Antibody design against 4-carboxymethyl-4-methylbutenolide mutase

The binder covers a mostly helical surface of 4-carboxymethyl-4-methylbutenolide mutase, where exposed hydrophobic and aromatic side chains lie among acidic and basic ones. It is an antibody Fv with a heavy chain (HC) and a light chain (LC). Every structure here, and every gain, loss or tie, comes from calculation rather than measurement.

Target sequence: MIRILYLLVKPESMSHEQFRKECVVHFQMSAGMPGLHKYEVRLVAGNPTDTHVPYLDVGRIDAIGECWFASEEQYQVYMESDIRKAWFEHGKYFIGQLKPFVTEELV

Starting design: VH: QVQLVQSGAEVKKPGSSVKVSCKASGGSYDIYYVHWVRQAPGQGLEWMGEILPPYGTTDYNQRFKGRVTITADESTSTAYMELSSLRSEDTAVYYCARKDYSDERKYRVIWGQGTLVTVSS VL: DIVMTQTPLSLSVTPGQPASISCRSSQSLLFLGDDQLLHWYLQKPGQSPQLLIYEASNRYSGVPDRFSGSGSGTDFTLKISRVEAEDVGVYYCMQDLQFPYTFGQGTKLEIK

This is the structural model for those sequences.
């Protein structure tokens, strides 16, 4: 299983309420997406304040998205899809900054 | 074989509103976006806004400062653009354009025939 | 706003000769390290705009192969290898990288 994690920052001009709505639309559009096994998005609700672990100082993150792909073949099906291009076009509405991470399962 | 047919020309007074329709006919696509673009006489093209009709997501060119409203009716395959507080500078041809995506059919970009809106006293 | 600057604004060409139109954007049009979100339209006299080239270099369906697009980042070019009478009109570049979407000023092509 290939898993790509995304940090999302909303556009400065967009309200948090609009951002939440568009995250839901983006999730709804992901239904039946060619090559995509699963998509999740979570809003960042805040930071823990009582931890004894030093925080990484990264600034505001508004949401965390994640895509799952069953294989490299399925990832290529997804990357070649016109439906995925329409999905990415919707991203222009509500994603001001994006940072992707390709992850590897350790445990 | 898909066509975008727009409503007919209109003559409006300053301060009024106009609502232009854009009806699609032909085969269905999986996802589509509708744009509105205007062209004043002898001038270039100016993007006004767009809508994602299946979900209602919209964005507008801020130079219109809330005077533009774009809506869609999926049951009739029709998009609408309403421009309020009309001024003489709003005299233009108003176009709708549609971008259609599908993995089973070719990517498609179609323009309506245009609607002349004349604003005069 | 992304400013799109076309040169020349007017072009007069003898039939059968080549034509070239430049479009420069105020910032890179590269989307997510992959696609150049720059498109070329032709508006013939009395007609709606029609798409010629999408994503910098892809000919739209039904467009003759004498039309080609090239470029990346901020600098883009539309070329017509042999101009024909039916190519008369105004050519626009357009970006859809970020809102508001913007067009160049247009380049009027005429036959000499």

Numbering runs sequentially along each chain, and residues without an HC or LC label belong to the target. At the start, HC Y33 lies against A86, E89 and Y93, HC CDR2 reaches across E22, V25 and M29, and HC CDR3 follows the stretch from S81 to E89. LC F31 and LC L32 cover F88. The starting design is the first running best, and edits carry forward only when they improve on the running best.

Round 1 combines HC T58S, HC Y101F, HC D103P and LC L37E, and the predicted effect is strongly negative. Beforehand, HC Y101 hydrogen-bonds to E89, HC D103 bonds to S81 and the backbone of D82 and I83, and LC L37 grazes K92. The variant cannot be placed reliably on the target, so its contacts offer no explanation.

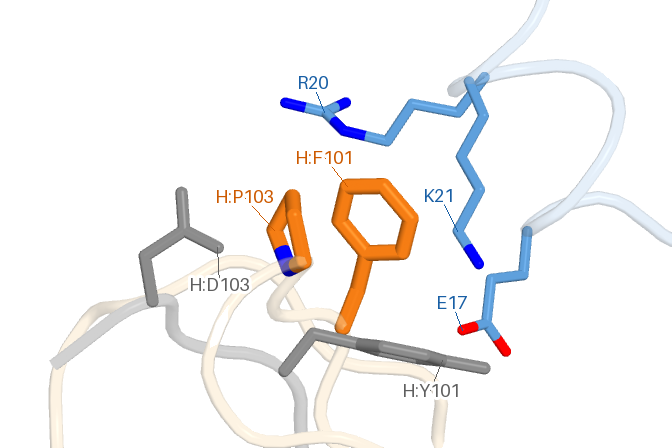
HC Y101F and HC D103P near E17, R20 and K21, with the old binder laid onto the new pose, old side chains gray, new ones orange and target residues blue. Throughout, dashed lines are the polar contacts of just the one model drawn; the text goes by what most predictions agree on, which may be fewer bonds.

Round 2 pairs HC Y33F with HC T57L and underperforms by a wide margin in silico. Lacking a hydroxyl, HC F33 loses the hydrogen bonds to the backbone of A86 and H90. HC L57 exchanges a hydrogen bond to E22 for packing against K21, E22 and V25. The binder shifts, suggesting that these polar links help position it.

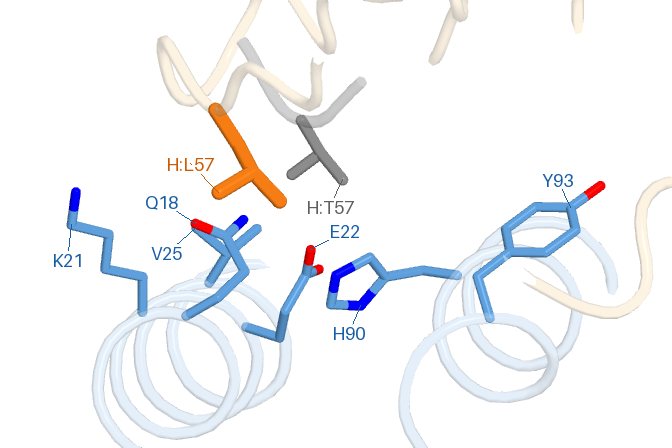
HC T57L with Q18, K21, E22, V25, H90 and Y93.

Round 3 makes HC D59M, HC Y101F, LC G33F and LC D35E, which together are predicted to boost binding slightly. HC M59 offers Y93 a nonpolar neighbor in place of an acid. HC F101 gives up the bond to E89 but adds contact with D82. The longer LC E35 reaches R84 for a salt bridge, while LC F33 finds no steady partner. All four edits enter the running best, their separate contributions unknown.

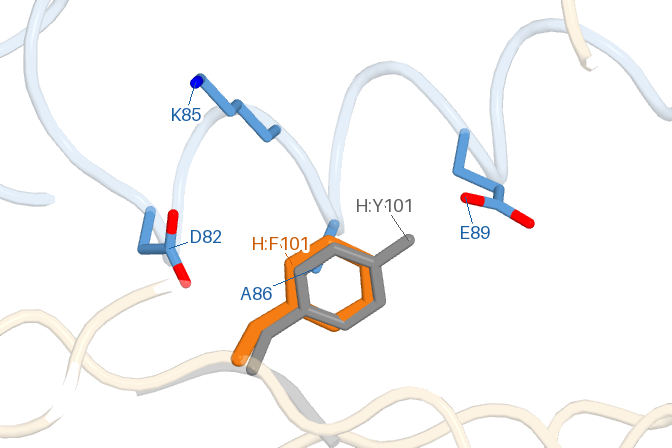
HC Y101F beside D82, K85, A86 and E89.

Round 4 tries HC Y33F with HC F101Y, and the predicted effect is about neutral. HC F33 keeps its packing but loses its bonds to the target backbone, while HC Y101 regains the bond to E89 and LC D96 forms a salt bridge with K92. The gains may offset the losses. Neither edit is kept.

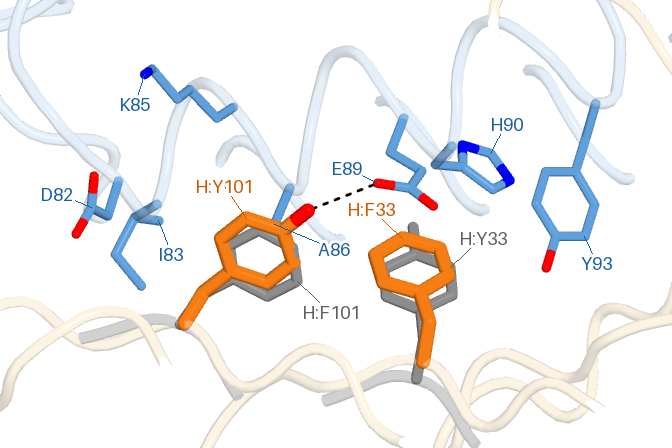
HC Y33F and HC F101Y around K85, A86, E89, H90 and Y93.

Round 5 brings HC T57L and HC D103E, which are predicted to diminish binding greatly. Leucine again cannot hydrogen-bond to E22. HC E103 keeps its charge but leaves S81 and D82 for P34, perhaps because it is too long for the bonds that aspartate makes.

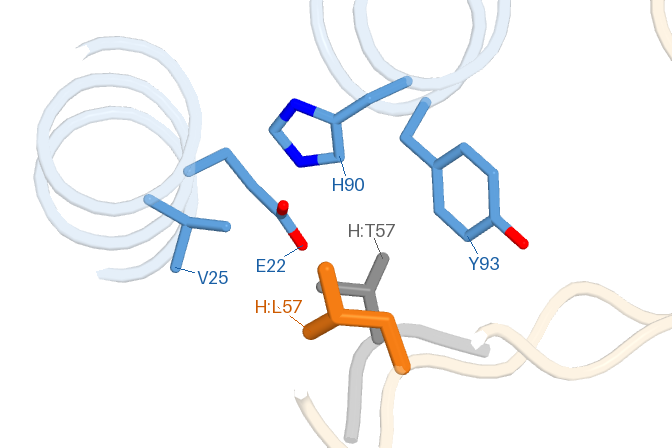
HC T57L among E22, V25, H90 and Y93.

In round 6, HC Y55L and HC D103L have a large negative predicted effect. Where the tyrosine ring spans V25 and M29, HC L55 reaches only V25. HC L103 trades its hydrogen bonds for contact with P34 and I83. HC L52 also leaves M29 and H90, and HC T57 loses its bond to E22, suggesting that HC CDR2 sits less snugly.

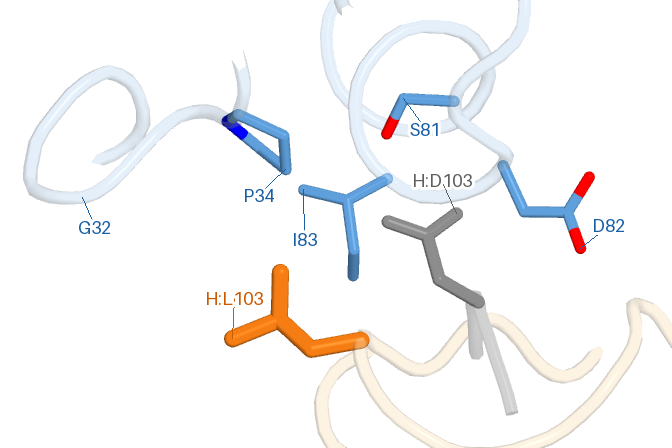
HC D103L with P34, S81, D82 and I83.

Round 7, with HC Y33F and HC D103P, underperforms in silico. Both positions give up hydrogen bonds. HC F33 stays against A86 and E89 but loses Y93, and HC P103 rests on I83 instead of bonding to S81 and D82.

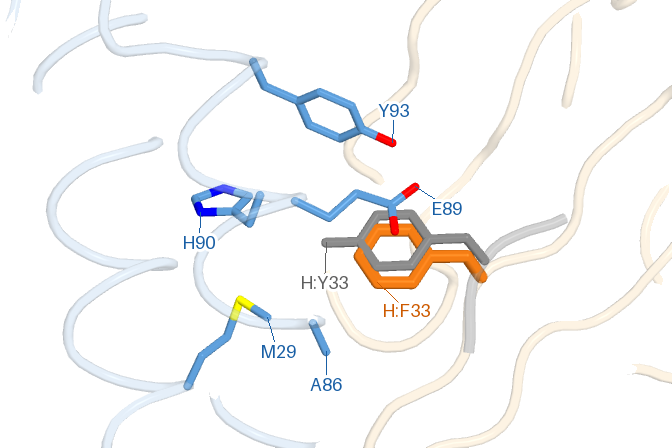
HC Y33F with M29, A86, E89, H90 and Y93.

Round 8, with HC T58S and HC D103P, outperforms the running best in silico, and both edits carry forward. HC position 58 only brushes Y93 before and after. HC P103 again meets I83, and its rigid, nonpolar ring may suit that side chain and steady the loop. HC Y55 gains Q28, although HC K99 loses its salt bridge to E89. In hindsight, suspicion falls on HC Y33F in round 7 and on LC L37E in round 1, though neither is tested alone.

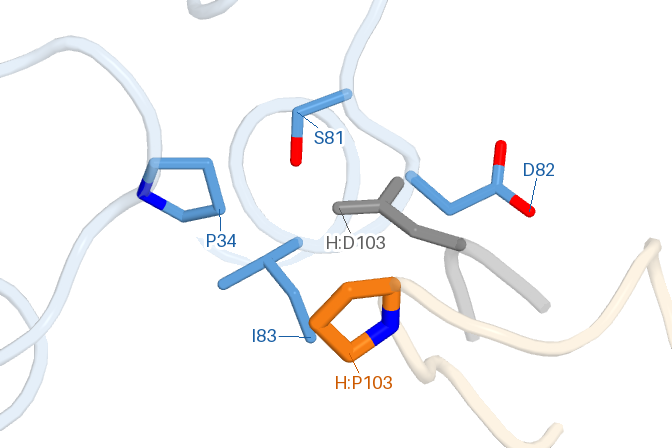
HC D103P with P34, S81, D82 and I83.

Round 9 introduces HC Y33K, HC L52F, LC E35Y and LC Y101K, and the predicted effect is strongly negative. The edits remove the acid that pairs with R84 and the tyrosines that bond to A86, H90, E89 and K92, and they enlarge the side chain against M29. No dependable pose emerges to show which change matters most.

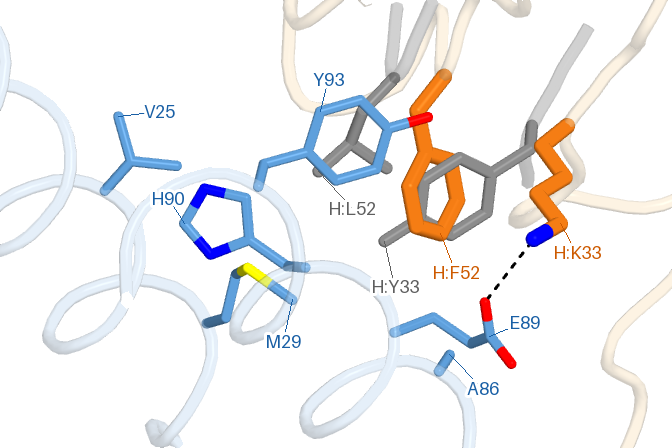
HC L52F and HC Y33K near V25, M29, A86, E89, H90 and Y93.

Round 10 makes HC S58W and LC F31V, which are predicted to diminish binding sharply. A bulky ring replaces a small residue beside Y93, and LC CDR1 loses a ring that lies on F88. Crowding and lost packing are both plausible, but the modelled complex is too uncertain to tell.

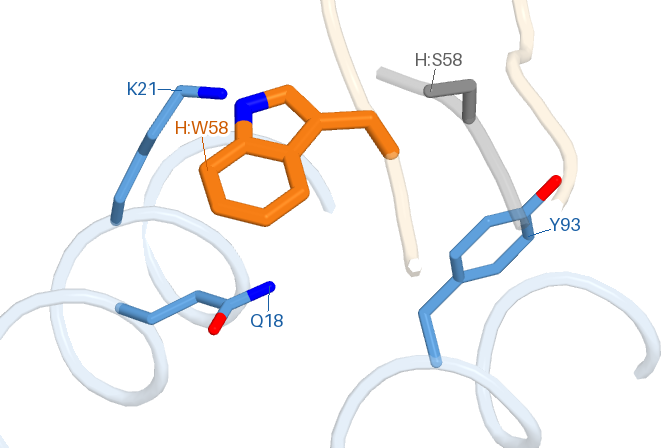
HC S58W near Q18, K21 and Y93.

Round 11 tests HC M59L with HC F101Y and underperforms heavily in silico. HC L59 still touches Y93, and HC Y101 adds K85 without recovering the bond to E89, so the edited sites explain little. Nearby, HC E50 loses its hold on Y93 and HC L52 leaves H90. Branched leucine may fit here less readily than flexible methionine.

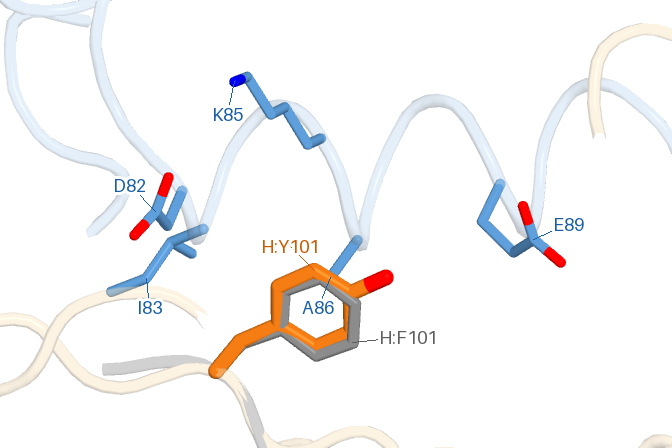
HC F101Y beside D82, I83, K85, A86 and E89.

For round 12 the edits are HC S102Y and LC L32Y, with a large negative predicted effect. HC Y102 presses on I83, which serine only skims, and LC Y32 keeps leucine's contact with F88. The binder moves, and HC Y33 comes away from A86 and E89. Added bulk may be levering it out of place.

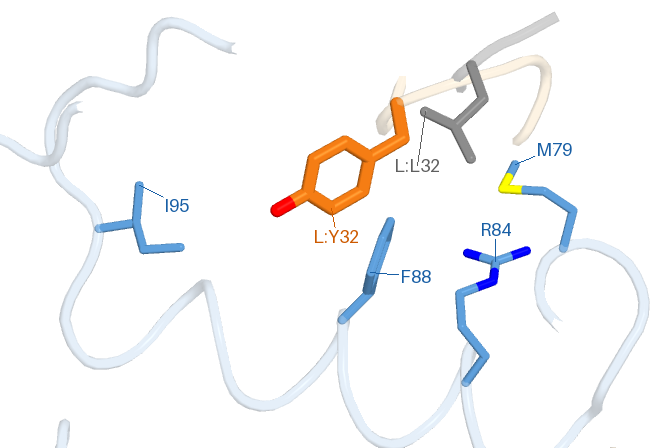
LC L32Y with M79, R84, F88 and I95.

Round 13 combines HC Y33F, HC T57L, HC F101Y and LC Y60F and is predicted to diminish binding greatly. The hydroxyls that bond to A86, H90 and E22 disappear together, as in round 2, whereas LC Y60 has no lasting target contact to lose. A shared cause is possible, but there is no reliable pose to confirm it.

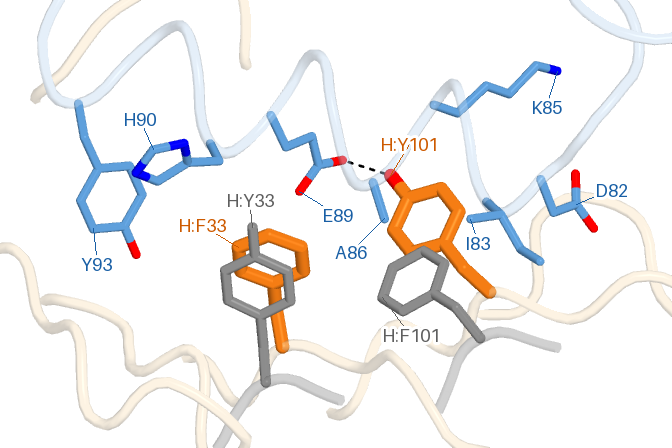
HC Y33F and HC F101Y around D82, A86, E89, H90 and Y93.

Round 14 pairs HC M59F with LC F31G and underperforms severely in silico. A rigid ring replaces the methionine against Y93, and glycine removes a side chain covering F88. The new contacts cannot be established. As in round 10, losing the LC F31 ring coincides with losing a clear pose.

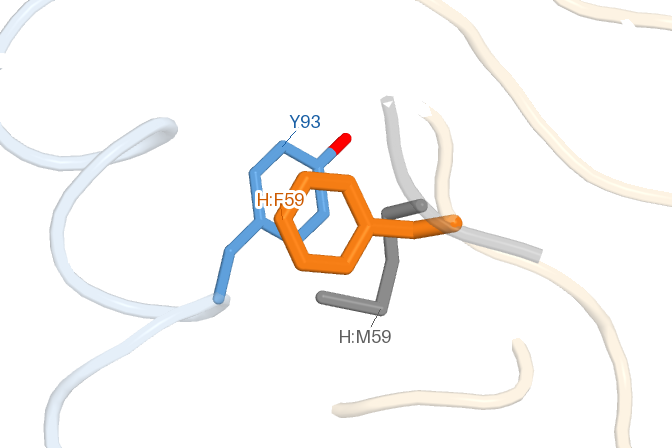
HC M59F next to Y93.

Round 15 makes HC R108K and LC L32Y, and the predicted effect is slightly positive. HC position 108 has no steady target contact in either form, while the larger LC Y32 spans both F88 and L98. Elsewhere, HC K99 recovers its salt bridge to E89, HC Y33 settles against H90 and LC F31 meets K92. Both edits join the running best, which makes HC S102Y the likelier problem in round 12.

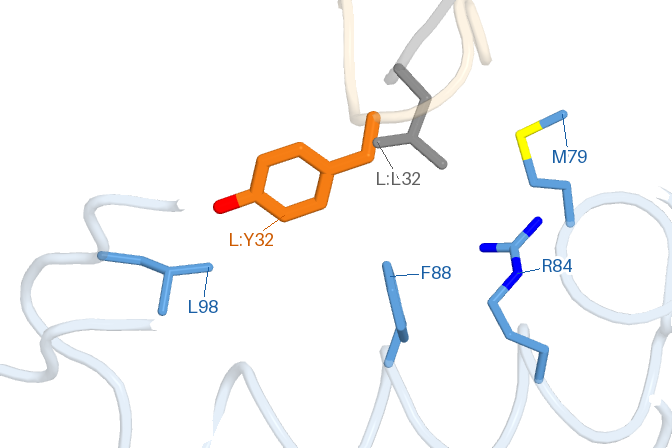
LC L32Y with M79, R84, F88 and L98.

Round 16 applies HC Y55F, HC S58T, LC Y32I and LC E35D, which are predicted to diminish binding sharply. The HC edits preserve their own contacts. LC I32, however, no longer reaches L98, and the shorter LC D35 loses the salt bridge to R84. Reach in LC CDR1 therefore seems important, though HC Y33 and HC F101 also lose some packing.

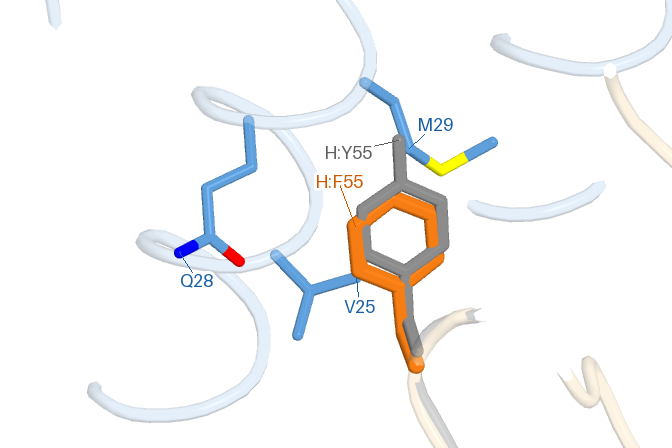
HC Y55F beside V25, Q28 and M29.

In round 17, HC E50K and HC I51N have a strongly negative predicted effect. HC E50 sits near the like-charged E89, so reversing its charge might look helpful, but it also hydrogen-bonds to Y93. HC I51 hardly meets the target and may instead support the loop. Without a trustworthy pose, the cause stays open.

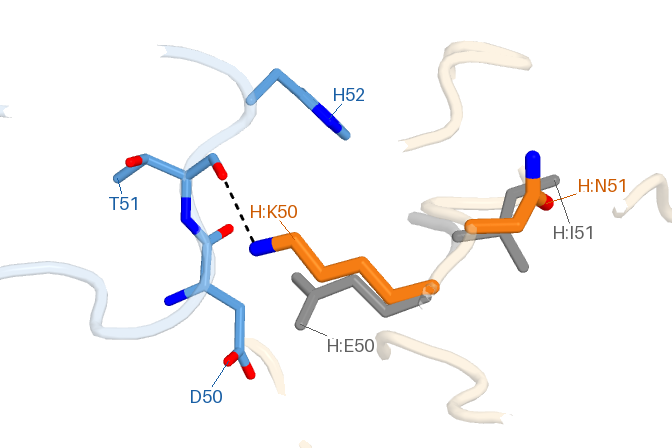
HC E50K and HC I51N near target D50, T51 and H52, with the old binder laid onto the new pose.

Round 18 tries HC Y33F with HC M59D and underperforms by a wide margin in silico. HC F33 loses its bonds to the target backbone and its packing against H90 and Y93. HC D59 still touches Y93 but returns a charge to that ring's side. Both changes may weaken the same patch, and HC P103 also leaves I83.

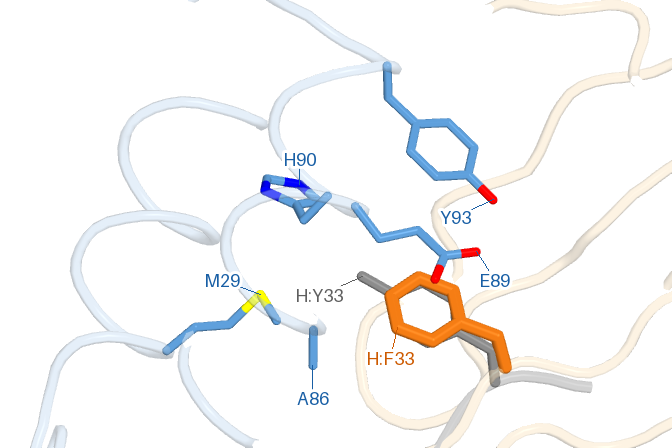
HC Y33F among M29, A86, E89, H90 and Y93.

The best design overall comes from round 15 and far outperforms the start in silico, with a confidently predicted interface. It carries HC T58S, HC D59M, HC Y101F, HC D103P, HC R108K, LC L32Y, LC G33F and LC D35E.

Final design: VH: QVQLVQSGAEVKKPGSSVKVSCKASGGSYDIYYVHWVRQAPGQGLEWMGEILPPYGTSMYNQRFKGRVTITADESTSTAYMELSSLRSEDTAVYYCARKDFSPERKYKVIWGQGTLVTVSS VL: DIVMTQTPLSLSVTPGQPASISCRSSQSLLFYFDEQLLHWYLQKPGQSPQLLIYEASNRYSGVPDRFSGSGSGTDFTLKISRVEAEDVGVYYCMQDLQFPYTFGQGTKLEIK

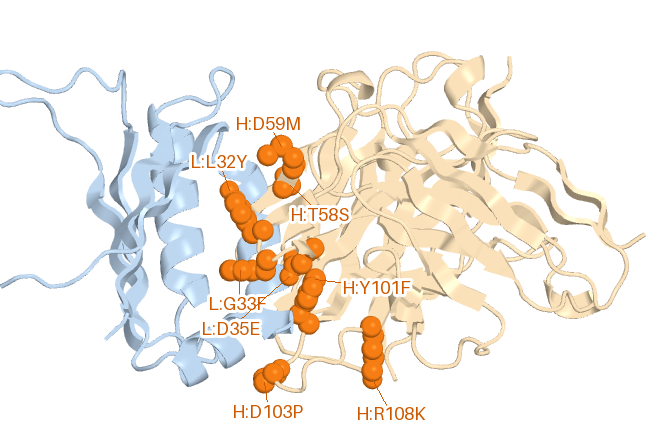
The final complex, with the target pale blue, the binder pale orange and side chains that differ from the start as orange spheres.

Because edits always come in groups, preferences at single positions are inferences. At the center, the predictions favor tyrosine at HC 33, bonding to the backbone of A86 and H90 while lying against E89 and Y93. Around Y93 they favor a hydrogen-bonding glutamate at HC 50 and a flexible methionine at HC 59, with threonine at HC 57 bonding to E22. The exposed nonpolar surface suits hydrophobic cover: HC L52 and HC Y55 over M29 and V25, HC F101 on A86, HC P103 on I83, and aromatic rings at LC 31, 32 and 33 around F88. Opposite charges complete the fit, with HC K99 facing E89, LC E55 facing K85 and LC E35 long enough to reach R84.

The predictions disfavor designs that shrink LC F31, put leucine at HC 55 or 57, add a large ring at HC 58 or 102, or place lysine at HC 33 or 50. They also argue against removing the HC Y33 hydroxyl, a change that at best breaks even, and only where new polar contacts form elsewhere.